# Mutating an antibody Fv against a PilX domain protein

The target is the type 4 fimbrial biogenesis protein PilX N-terminal domain-containing protein from a Deltaproteobacteria bacterium.

Target sequence: MTAIGLLSIVLLGTAVGADRATRFTEYSKTAATALTLVQDESEQLMAAAAGSAALAAGAHGDASNPITSTGAAGGTYTRTWTVTSNSPTAGLLSINVQVAWNLYGSDYNVNQVVIRCTSAC

Starting Fv, with heavy chain (HC) and light chain (LC) each numbered sequentially: VH: EVQLVESGGGLVQPGGSLRLSCVASGFTIRYYWMNWVRQAPGKGLEWLSYIDVAGTLIYYADSVKGRFTISRDNAKNSMYLQMNSLRAEDTAVYYCVRITFTNTDRGTVPKMDSWGQGTLVTVSS VL: DIVMTQSPLSLPVTPGEPASISCRSSQSLLDGGVTLLDWYLQKPGQSPQLLIYLASNRESGVPDRFSGSGSGTDFTLKISRVEAEDVGVYYCMQNDPPYTFGQGTRLEIK

Predicted structure:
């Protein structure tokens, strides 16, 4: 009876510890993926030609949202960006790129703000 | 089937407050930006606000900025509009609207593809 | 804010005949090679529904008798053969925040 009680406590404690470690590992993987997706879009927006549709003022997003880790349809990541003209000053665009996802019932997001010239600086 | 159902409309006096709710079914709102749009009786449409999937990027029309607050609860599949300091000109049917992004050039433009049935707010003495 | 002006405001049409609705913006809606103009239909007693996005693209489920055209500041929605189910108020909307709508065009069967 005492040995069974001690074994039950050890088994429950081990199961809780393993579940939390698994959740932290999955968060680390999904956050790294989300950051890669943010950086990919930020690079494309920085390299985009002046007057590109992706640089128009206002809200934008991947047409395939929610996207996979590679940007294909059918994933769990939502990638959007918002362009503000004449920010922080005239002649510049301020672009906030966001990737959001849900893991274990909690919502997460990462953002990156990049600034570029509207045309030639 | 994609559905959006607004609730919480009613009669309120000027200067009063009201909270509208929008519950989605047939899809999860956590992947979509959401809008509020209103229509005064016998009048045209007026866009009010949008909110991103995380609730961190929010934009308001000047007519409601500072008085209305949009919010969302992705776990309850719901969006809200808190309306304070209500005025007679706020009398309208209020629609909850889903945004998707479309454009063959990287999905750069939103479209309002799904609308709720609306809830009537009347601001009158 | 970008002002959207529709004409006519009321459009009685005989069934089977074409209809044309104009929308004009106070500034160009061409941005990055796309035209930021959408069309909505609000049928009697219903909420609005998207018909046309980016000036000329039909939303899924919209009959091919609806077409949109225009660029810059002048836009047109055409219905090649009006049917009874097409009755309602048509709105154009410009898609650069803050979003703004035209005043609406009421299409009726005469």
């Amino acid at each position: 009876m005492t040995a069974i009680g001690l074994l039950s406590i050890v088994l429950l404690g081990t199961a809780v510890g393993a579940d939390r470690a698994t959740r932290f590992t999955e968060y680390s993987k999904t956050a790294a993926t989300a950051l890669t997706l943010v950086q990919d879009e930020s690079e494309q927006l920085m390299a985009a030609a002046a007057g590109s549709a992706a640089l128009a003022a206002g809200a934008h997003g991947d047409a395939s949202n929610p996207i996979t880790s590679t940007g294909a349809a059918g994933g769990t990541y939502t990638r959007t960006w918002t362009v503000t003209s004449n920010s922080p000053t005239a002649g510049l665009l301020s672009i906030n790129v966001q990737v959001a996802w849900n893991l274990y019932g909690s919502d997460y997001n990462v953002n990156q703000v990049v600034i570029r010239c509207t045309s030639a600086c | 089937e994609v559905q959006l159902v607004e609730s919480g409309g009613g009669l309120v006096q000027p200067g009063g407050s009201l909270r509208l709710s929008c519950v989605a079914s047939g899809f999860t709102i956590r992947y979509y930006w959401m809008n509020w749009v209103r229509q005064a009786p016998g009048k045209g449409l007026e866009w009010l606000s949008y909110i991103d999937v995380a609730g961190t990027l929010i934009y308001y029309a000047d007519s409601v900025k500072g008085r209305f607050t949009i919010s969302r609860d992705n776990a309850k599949n719901s969006m809200y509009l808190q309306m304070n300091s209500l005025r007679a000109e706020d009398t309208a049917v209020y629609y909850c609207v889903r945004i998707t992004f479309t454009n063959t050039d990287r999905g750069t433009v939103p479209k309002m593809d799904s609308w709720g049935q609306g809830t009537l707010v009347t601001v009158s003495s | 804010d970008i002002v959207m002006t529709q004409s006519p405001l009321s459009l009685p049409v005989t069934p089977g005949e074409p209809a044309s609705i104009s929308c004009r913006s106070s500034q160009s809606l061409l941005d990055g090679g796309v035209t930021l103009l959408d069309w909505y239909l609000q049928k009697p007693g219903q909420s609005p529904q998207l018909l046309i996005y980016l000036a000329s693209n039909r939303e899924s489920g919209v009959p091919d008798r609806f077409s949109g055209s225009g660029s810059g500041t002048d836009f047109t929605l055409k219905i090649s053969r009006v049917e009874a189910e097409d009755v309602g108020v048509y709105y154009c909307m410009q898609n650069d925040p803050p979003y703004t709508f035209g005043q609406g065009t009421r299409l009726e069967i005469k």

All structures and binding outcomes here are computed predictions, with no measurements behind them.

Round 1. In the LC p.Gly32Gln variant, the binder's predicted hold on the target is much stronger. Glycine at this CDR-L1 position offers only a backbone hydrogen bond to target Ala53. Glutamine instead hydrogen-bonds to the backbone of target Gly51 and rests against Gly51, Leu55 and Ala56. The gain probably comes from a side chain that covers part of this loop while giving its backbone a polar partner. The mutation enters the parent sequence, on which the next round builds.

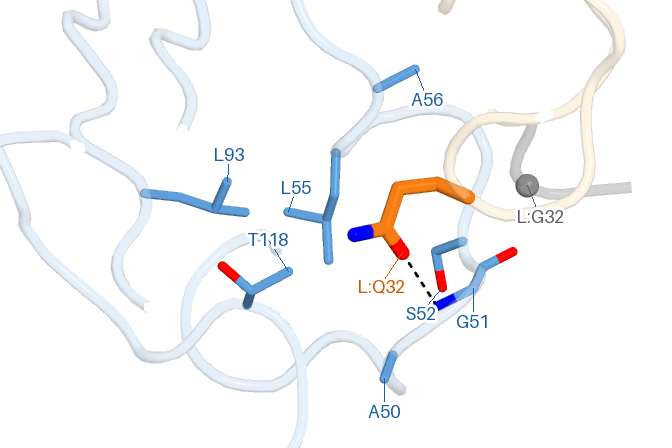
LC p.Gly32Gln, with the old residue in gray, the new side chain in orange and target residues, including Gly51, Leu55 and Ala56, in blue. Dashes in these pictures mark polar contacts in a single prediction; some don't hold up in repeat predictions, and the text doesn't count them.

Round 2. The HC p.Trp33Phe variant is assessed next, and its predicted binding is stronger than that of the parent sequence. Both rings at this CDR-H1 position lie against target strand residues Ala59 and Thr80. Nearby, HC Tyr31 gains contact with target Thr78, while HC Phe101 loses contact with target Thr80. The smaller ring may sit more easily on these strands, though the contacts alone do not establish why. Phe33 is carried forward.

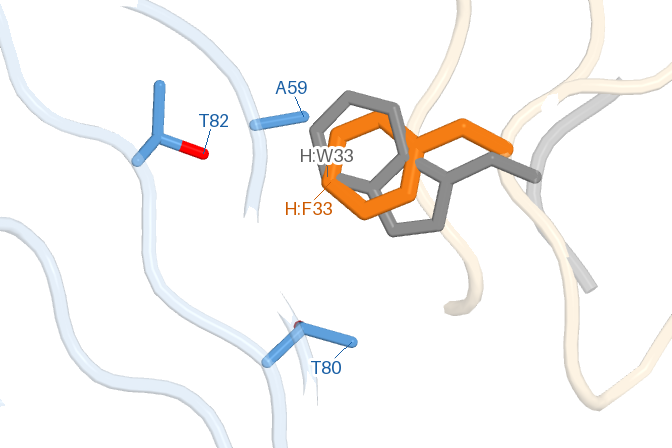
HC p.Trp33Phe beside target Ala59, Thr80 and Thr82.

Round 3. The binder is changed by LC p.Asp31Tyr, and what follows for modelled binding is impairment. In CDR-L1, aspartate touches target Ala56 and hydrogen-bonds to the backbone of Ala57. Tyrosine covers target Ala53 and Ala56 but gives up that bond, and neighbouring LC Gln32 loses its bond to target Gly51 and its contacts with Leu55 and Ala56. A new backbone bond from HC Arg106 to target Ser52 apparently cannot compensate. The parent sequence keeps Asp31.

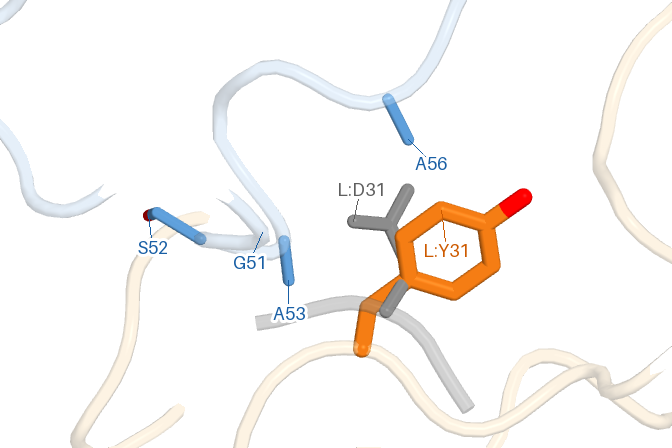
LC p.Asp31Tyr near target Ala53 and Ala56, with the old binder laid onto the new pose.

Round 4. Predicted affinity following HC p.Leu57Ile turns out about the same. Leucine in CDR-H2 meets target Asn96, and isoleucine meets both Asn96 and Thr82. Meanwhile HC Tyr31 loses contact with target Thr78. The two similar hydrophobic side chains seem interchangeable here, and leucine stays.

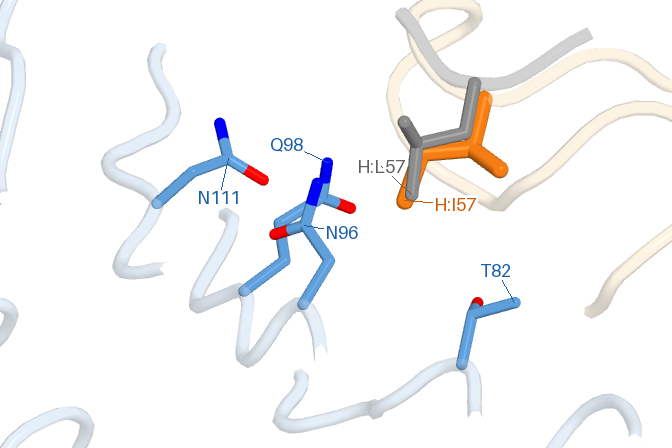
HC p.Leu57Ile with target Thr82, Asn96 and Gln98.

Round 5. Bearing HC p.Val109Asp, the binder is expected to bind with essentially unchanged strength. This CDR-H3 valine only grazes target Ala53, and aspartate only grazes Ala59 and His60. HC Tyr31 again loses target Thr78. A position so lightly engaged can probably carry a charge without burying it. The mutation is not kept.

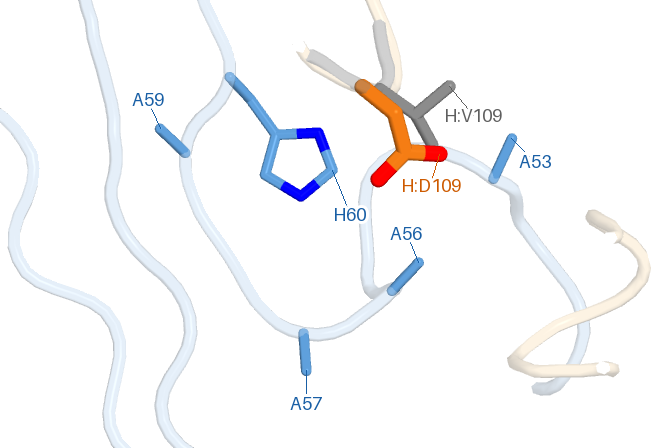
HC p.Val109Asp near target Ala53, Ala59 and His60.

Round 6. In the HC p.Phe101Tyr variant, the binder's computed hold on the target is much as before. Either ring in CDR-H3 lies along target Ala59, His60 and Gly61, a strand whose alanine and glycine leave room for a flat side chain. The added hydroxyl finds no hydrogen-bond partner on the target, suggesting that the shared ring is what counts. Phenylalanine remains.

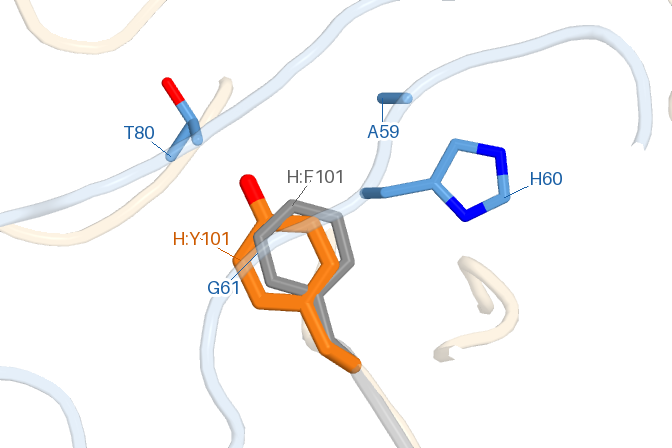
HC p.Phe101Tyr alongside target Ala59, His60 and Gly61.

Round 7. Here the variant is HC p.Phe33Tyr, and its predicted binding is weaker than that of the parent sequence. Tyrosine preserves the contacts with target Ala59 and Thr80 and adds a hydrogen bond to Thr82, while HC Tyr31 loses target Thr78. An extra hydrogen bond need not help: the hydroxyl must shed water and find room. Since tryptophan also trails phenylalanine, the site may disfavor added bulk or polarity. Phe33 stays.

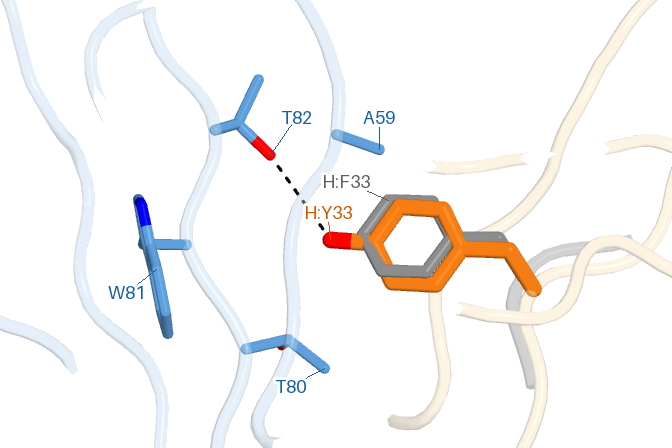
HC p.Phe33Tyr with target Ala59, Thr80 and Thr82.

Round 8. The binder receives LC p.Gln32Tyr, and the predicted result is impaired binding. In the current parent sequence, glutamine hydrogen-bonds to the backbones of target Gly51 and Thr118. Tyrosine keeps the Thr118 bond and extends its contacts to target Ala50 and Leu93, but loses the Gly51 bond. Broader coverage seems a poor trade for a well-placed amide, and glutamine is retained.

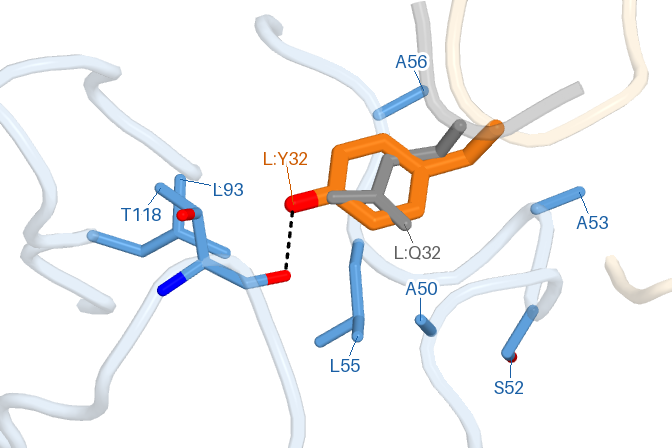
LC p.Gln32Tyr among target Ala50, Leu55, Ala56, Leu93 and Thr118.

Round 9. Computed affinity following HC p.Arg30His comes out lower. Arginine in CDR-H1 leans on target Asn102 and forms a salt bridge with Asp107. Histidine, shorter and mostly uncharged at neutral pH, only brushes these residues and target Thr78. The lost charge pair is the likely cost, and arginine stays.

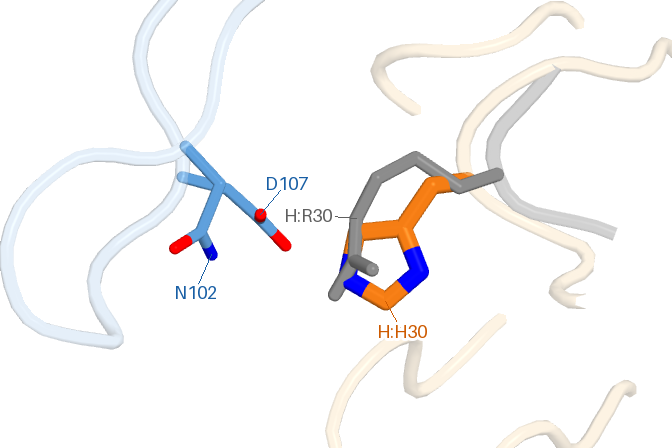
HC p.Arg30His with target Asn102 and Asp107.

Round 10. Carrying HC p.Arg106Lys, the binder is predicted to bind about as strongly as before. In the parent sequence, this CDR-H3 arginine has no consistent partner on the target. Lysine gains a backbone-to-backbone hydrogen bond with target Ala53, but neither positive side chain is itself engaged, which may explain the tie. The parent sequence is unchanged.

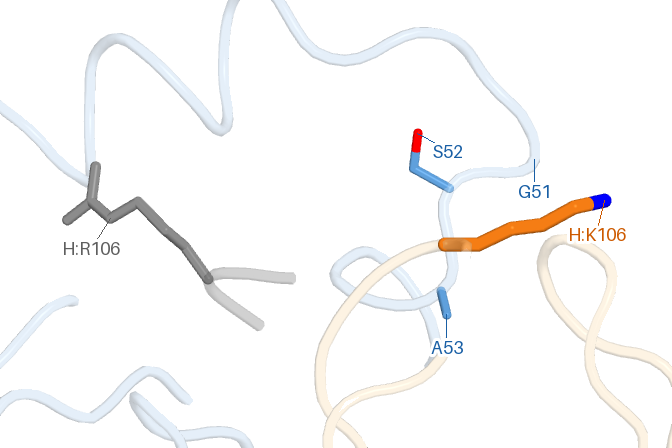
HC p.Arg106Lys near target Gly51, Ser52 and Ala53, with the old binder overlaid on the new pose.

Round 11. In the LC p.Gln32Glu variant, the modelled hold on the target is weaker. Glutamate keeps the bond to target Gly51 and the contacts with Gly51, Leu55 and Ala56, but loses the bond to Thr118. Elsewhere, the HC Arg106 backbone bonds to target Ser52 and HC Tyr31 loses target Thr78. Glutamate matches glutamine's shape but is charged and cannot donate a side-chain hydrogen bond, so the neutral amide appears to matter. Gln32 remains.

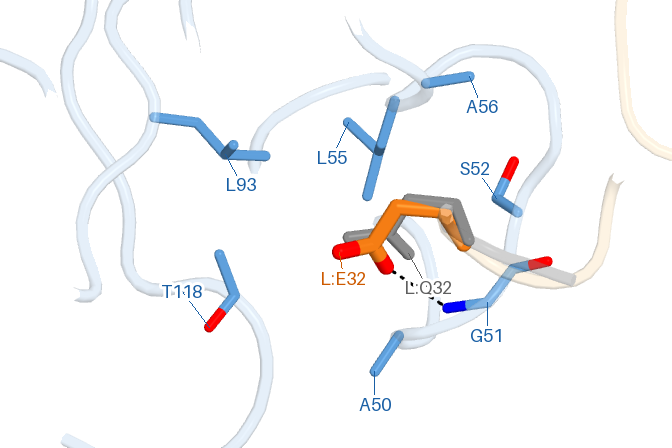
LC p.Gln32Glu with target Gly51, Leu55, Ala56 and Thr118.

Round 12. The HC p.Pro110Ile variant is assessed, and its predicted binding is on par with that of the parent sequence. Both CDR-H3 residues sit against target Ala59. HC Phe101 regains target Thr80 as HC Tyr31 loses target Thr78. Either nonpolar side chain seems adequate, and proline is kept.

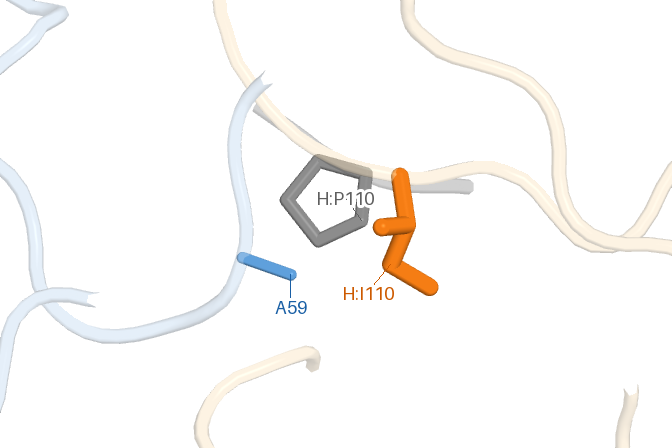
HC p.Pro110Ile beside target Ala59.

Round 13. The binder is changed by HC p.Phe33Met, and predicted binding suffers. Methionine reaches target Ala59 but no longer Thr80, and HC Tyr31 loses target Thr78. CDR-H3 picks up a backbone bond from HC Gly107 to target Gly61 and a contact from HC Thr108 to target Ala53, evidently too little to compensate. Taken with tryptophan and tyrosine, this points to a compact, nonpolar ring at HC position 33, where phenylalanine stays.

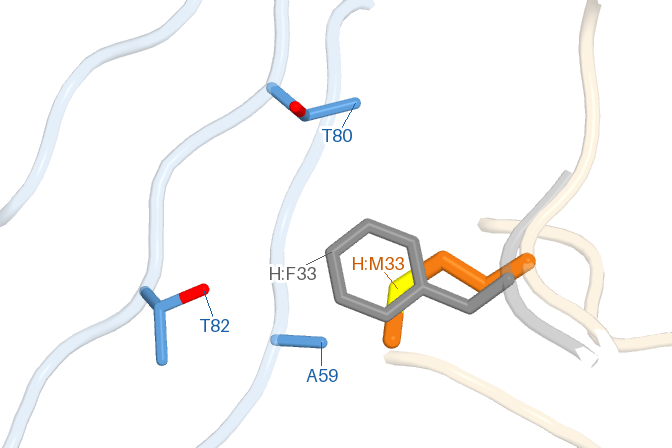
HC p.Phe33Met near target Ala59, Thr80 and Thr82.

Round 14. Expected affinity following HC p.Asp52Asn together with LC p.Asp31Tyr turns out lower. In CDR-H2, asparagine preserves aspartate's hydrogen bond to target Gln98. LC Tyr31 touches target Ala56 but lacks the bond to Ala57. LC Gln32 shifts its bond from target Gly51 to Ala50 and loses Leu55 and Ala56, while the HC Arg106 backbone bonds to target Ser52. The disturbance resembles round 3, but the effect of Asn52 alone is unknown. Neither mutation is kept.

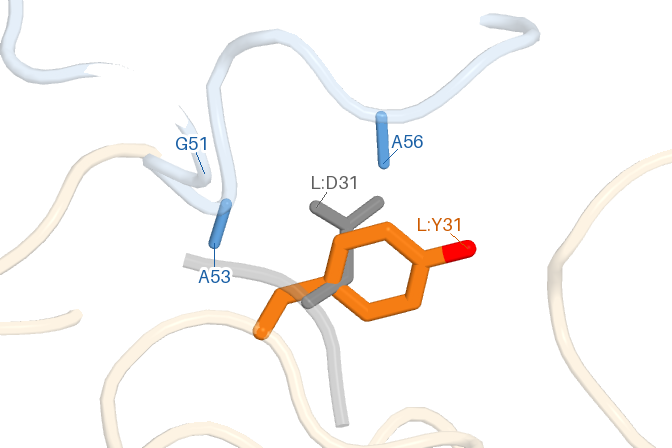
LC p.Asp31Tyr near target Gly51, Ala53 and Ala56, with the old binder superposed on the new pose.

Round 15. Bearing HC p.Arg106Gly and LC p.Asp31Tyr, the binder is predicted to bind more strongly. Where arginine has no lasting contact, glycine forms a backbone-to-backbone hydrogen bond with the target's helical Ala54. LC Tyr31 covers target Ala53 and Ala56, again without the Ala57 bond. HC Val109 now rests against target Ala53, and LC Pro97 against target Ala57. LC Gln32 moves its bond from target Gly51 to Ala50 and loses Leu55, and HC Tyr31 loses target Thr78. Comparison with round 3 shows that glycine helps when LC Tyr31 is present, perhaps by letting CDR-H3 settle closer, but glycine alone is untested. Both mutations join the parent sequence.

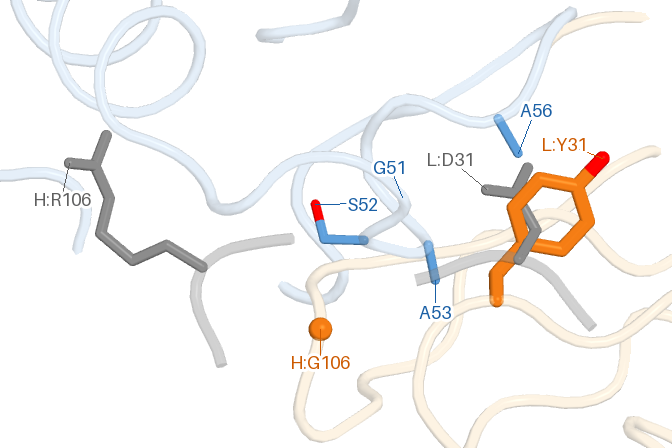
HC p.Arg106Gly and LC p.Asp31Tyr near target Ser52, Ala53 and Ala56, with the old binder laid onto the new pose.

Round 16. In the variant combining HC p.Tyr50Leu and LC p.Pro97Glu, the predicted hold on the target is far weaker. The CDR-H2 tyrosine skims target Gly58, Ala59 and Thr82, and leucine skims only Ala59. The CDR-L3 proline fits against target Ala57 and Gly58, whereas glutamate scarcely reaches Ala57. New contacts from HC Tyr59 to target Thr82 and from LC Tyr31 to target Gly51 and Ser52 do not make up the difference. A charge may suit this uncharged loop poorly, or removing the tyrosine ring may leave a gap, and the two effects cannot be separated. Both mutations are dropped.

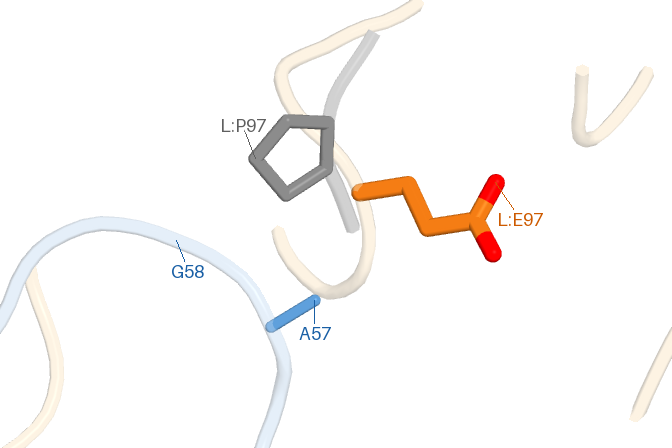
LC p.Pro97Glu beside target Ala57 and Gly58.

Round 17. The variant with HC p.Ala54Tyr and HC p.Pro110Leu is assessed, and its predicted binding is far weaker than that of the parent sequence. Beforehand, HC Ala54 in CDR-H2 sits against target Asn109, and HC Pro110 lightly touches target Ala59. The variant cannot be placed reliably on the target, so its contacts offer no explanation. Crowding by tyrosine is plausible, given that position 110 tolerates isoleucine in round 12, but neither mutation is isolated. Neither is carried forward.

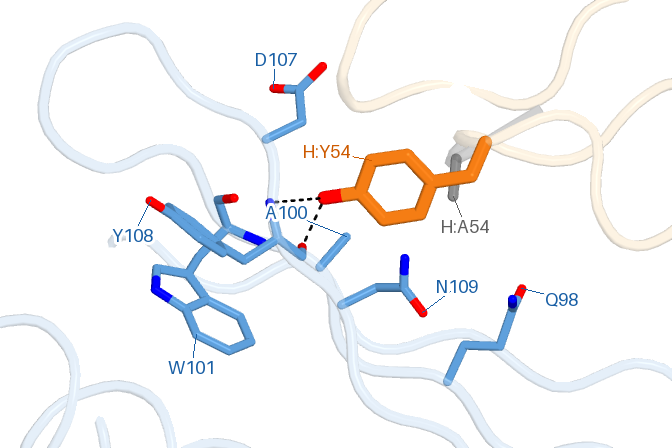
HC p.Ala54Tyr with target Gln98, Ala100, Asp107 and Asn109.

The best design is the one from round 15, which is predicted to bind far more strongly than the starting Fv, with a confidently modelled interface. It carries HC p.Trp33Phe, HC p.Arg106Gly, LC p.Asp31Tyr and LC p.Gly32Gln.

Final sequence: VH: EVQLVESGGGLVQPGGSLRLSCVASGFTIRYYFMNWVRQAPGKGLEWLSYIDVAGTLIYYADSVKGRFTISRDNAKNSMYLQMNSLRAEDTAVYYCVRITFTNTDGGTVPKMDSWGQGTLVTVSS VL: DIVMTQSPLSLPVTPGEPASISCRSSQSLLYQGVTLLDWYLQKPGQSPQLLIYLASNRESGVPDRFSGSGSGTDFTLKISRVEAEDVGVYYCMQNDPPYTFGQGTRLEIK

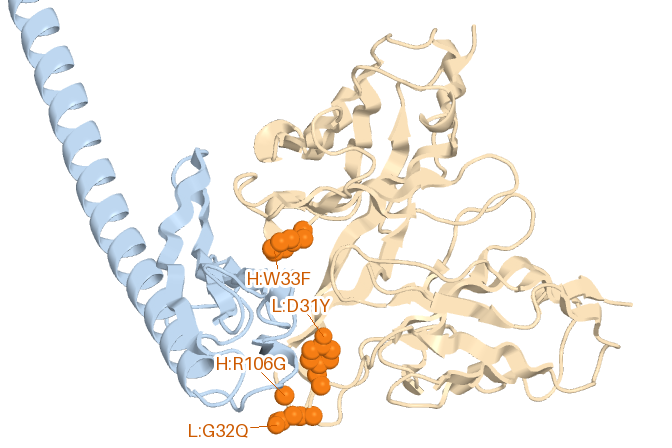
The final complex, with the target in pale blue, the binder in pale orange and the side chains that differ from the start as orange spheres.

On the target's strands, the predictions favor phenylalanine at HC 33 over Ala59 and Thr80, phenylalanine or tyrosine at HC 101 along Ala59 to Gly61, and the long, positive HC Arg30 opposite Asp107. Hydrogen bonds from HC Asp52 and Thr56 to target Gln98, and from HC Thr108 to target His60 and Gly61, support this face in the model.

Along the target's alanine-rich stretch from Ala50 to Gly58, they favor close nonpolar contact and hydrogen bonds to the backbone. That means a neutral amide at LC 32, glycine at HC 106 paired with tyrosine at LC 31, and probably proline at LC 97. The single mutations tried at HC 57, 109 and 110 make little predicted difference.

The predictions disfavor tryptophan, tyrosine or methionine at HC 33, histidine at HC 30, glycine, tyrosine or glutamate at LC 32, and LC Tyr31 while HC Arg106 remains. They weigh most heavily against two pairs: HC Leu50 with LC Glu97, and HC Tyr54 with HC Leu110.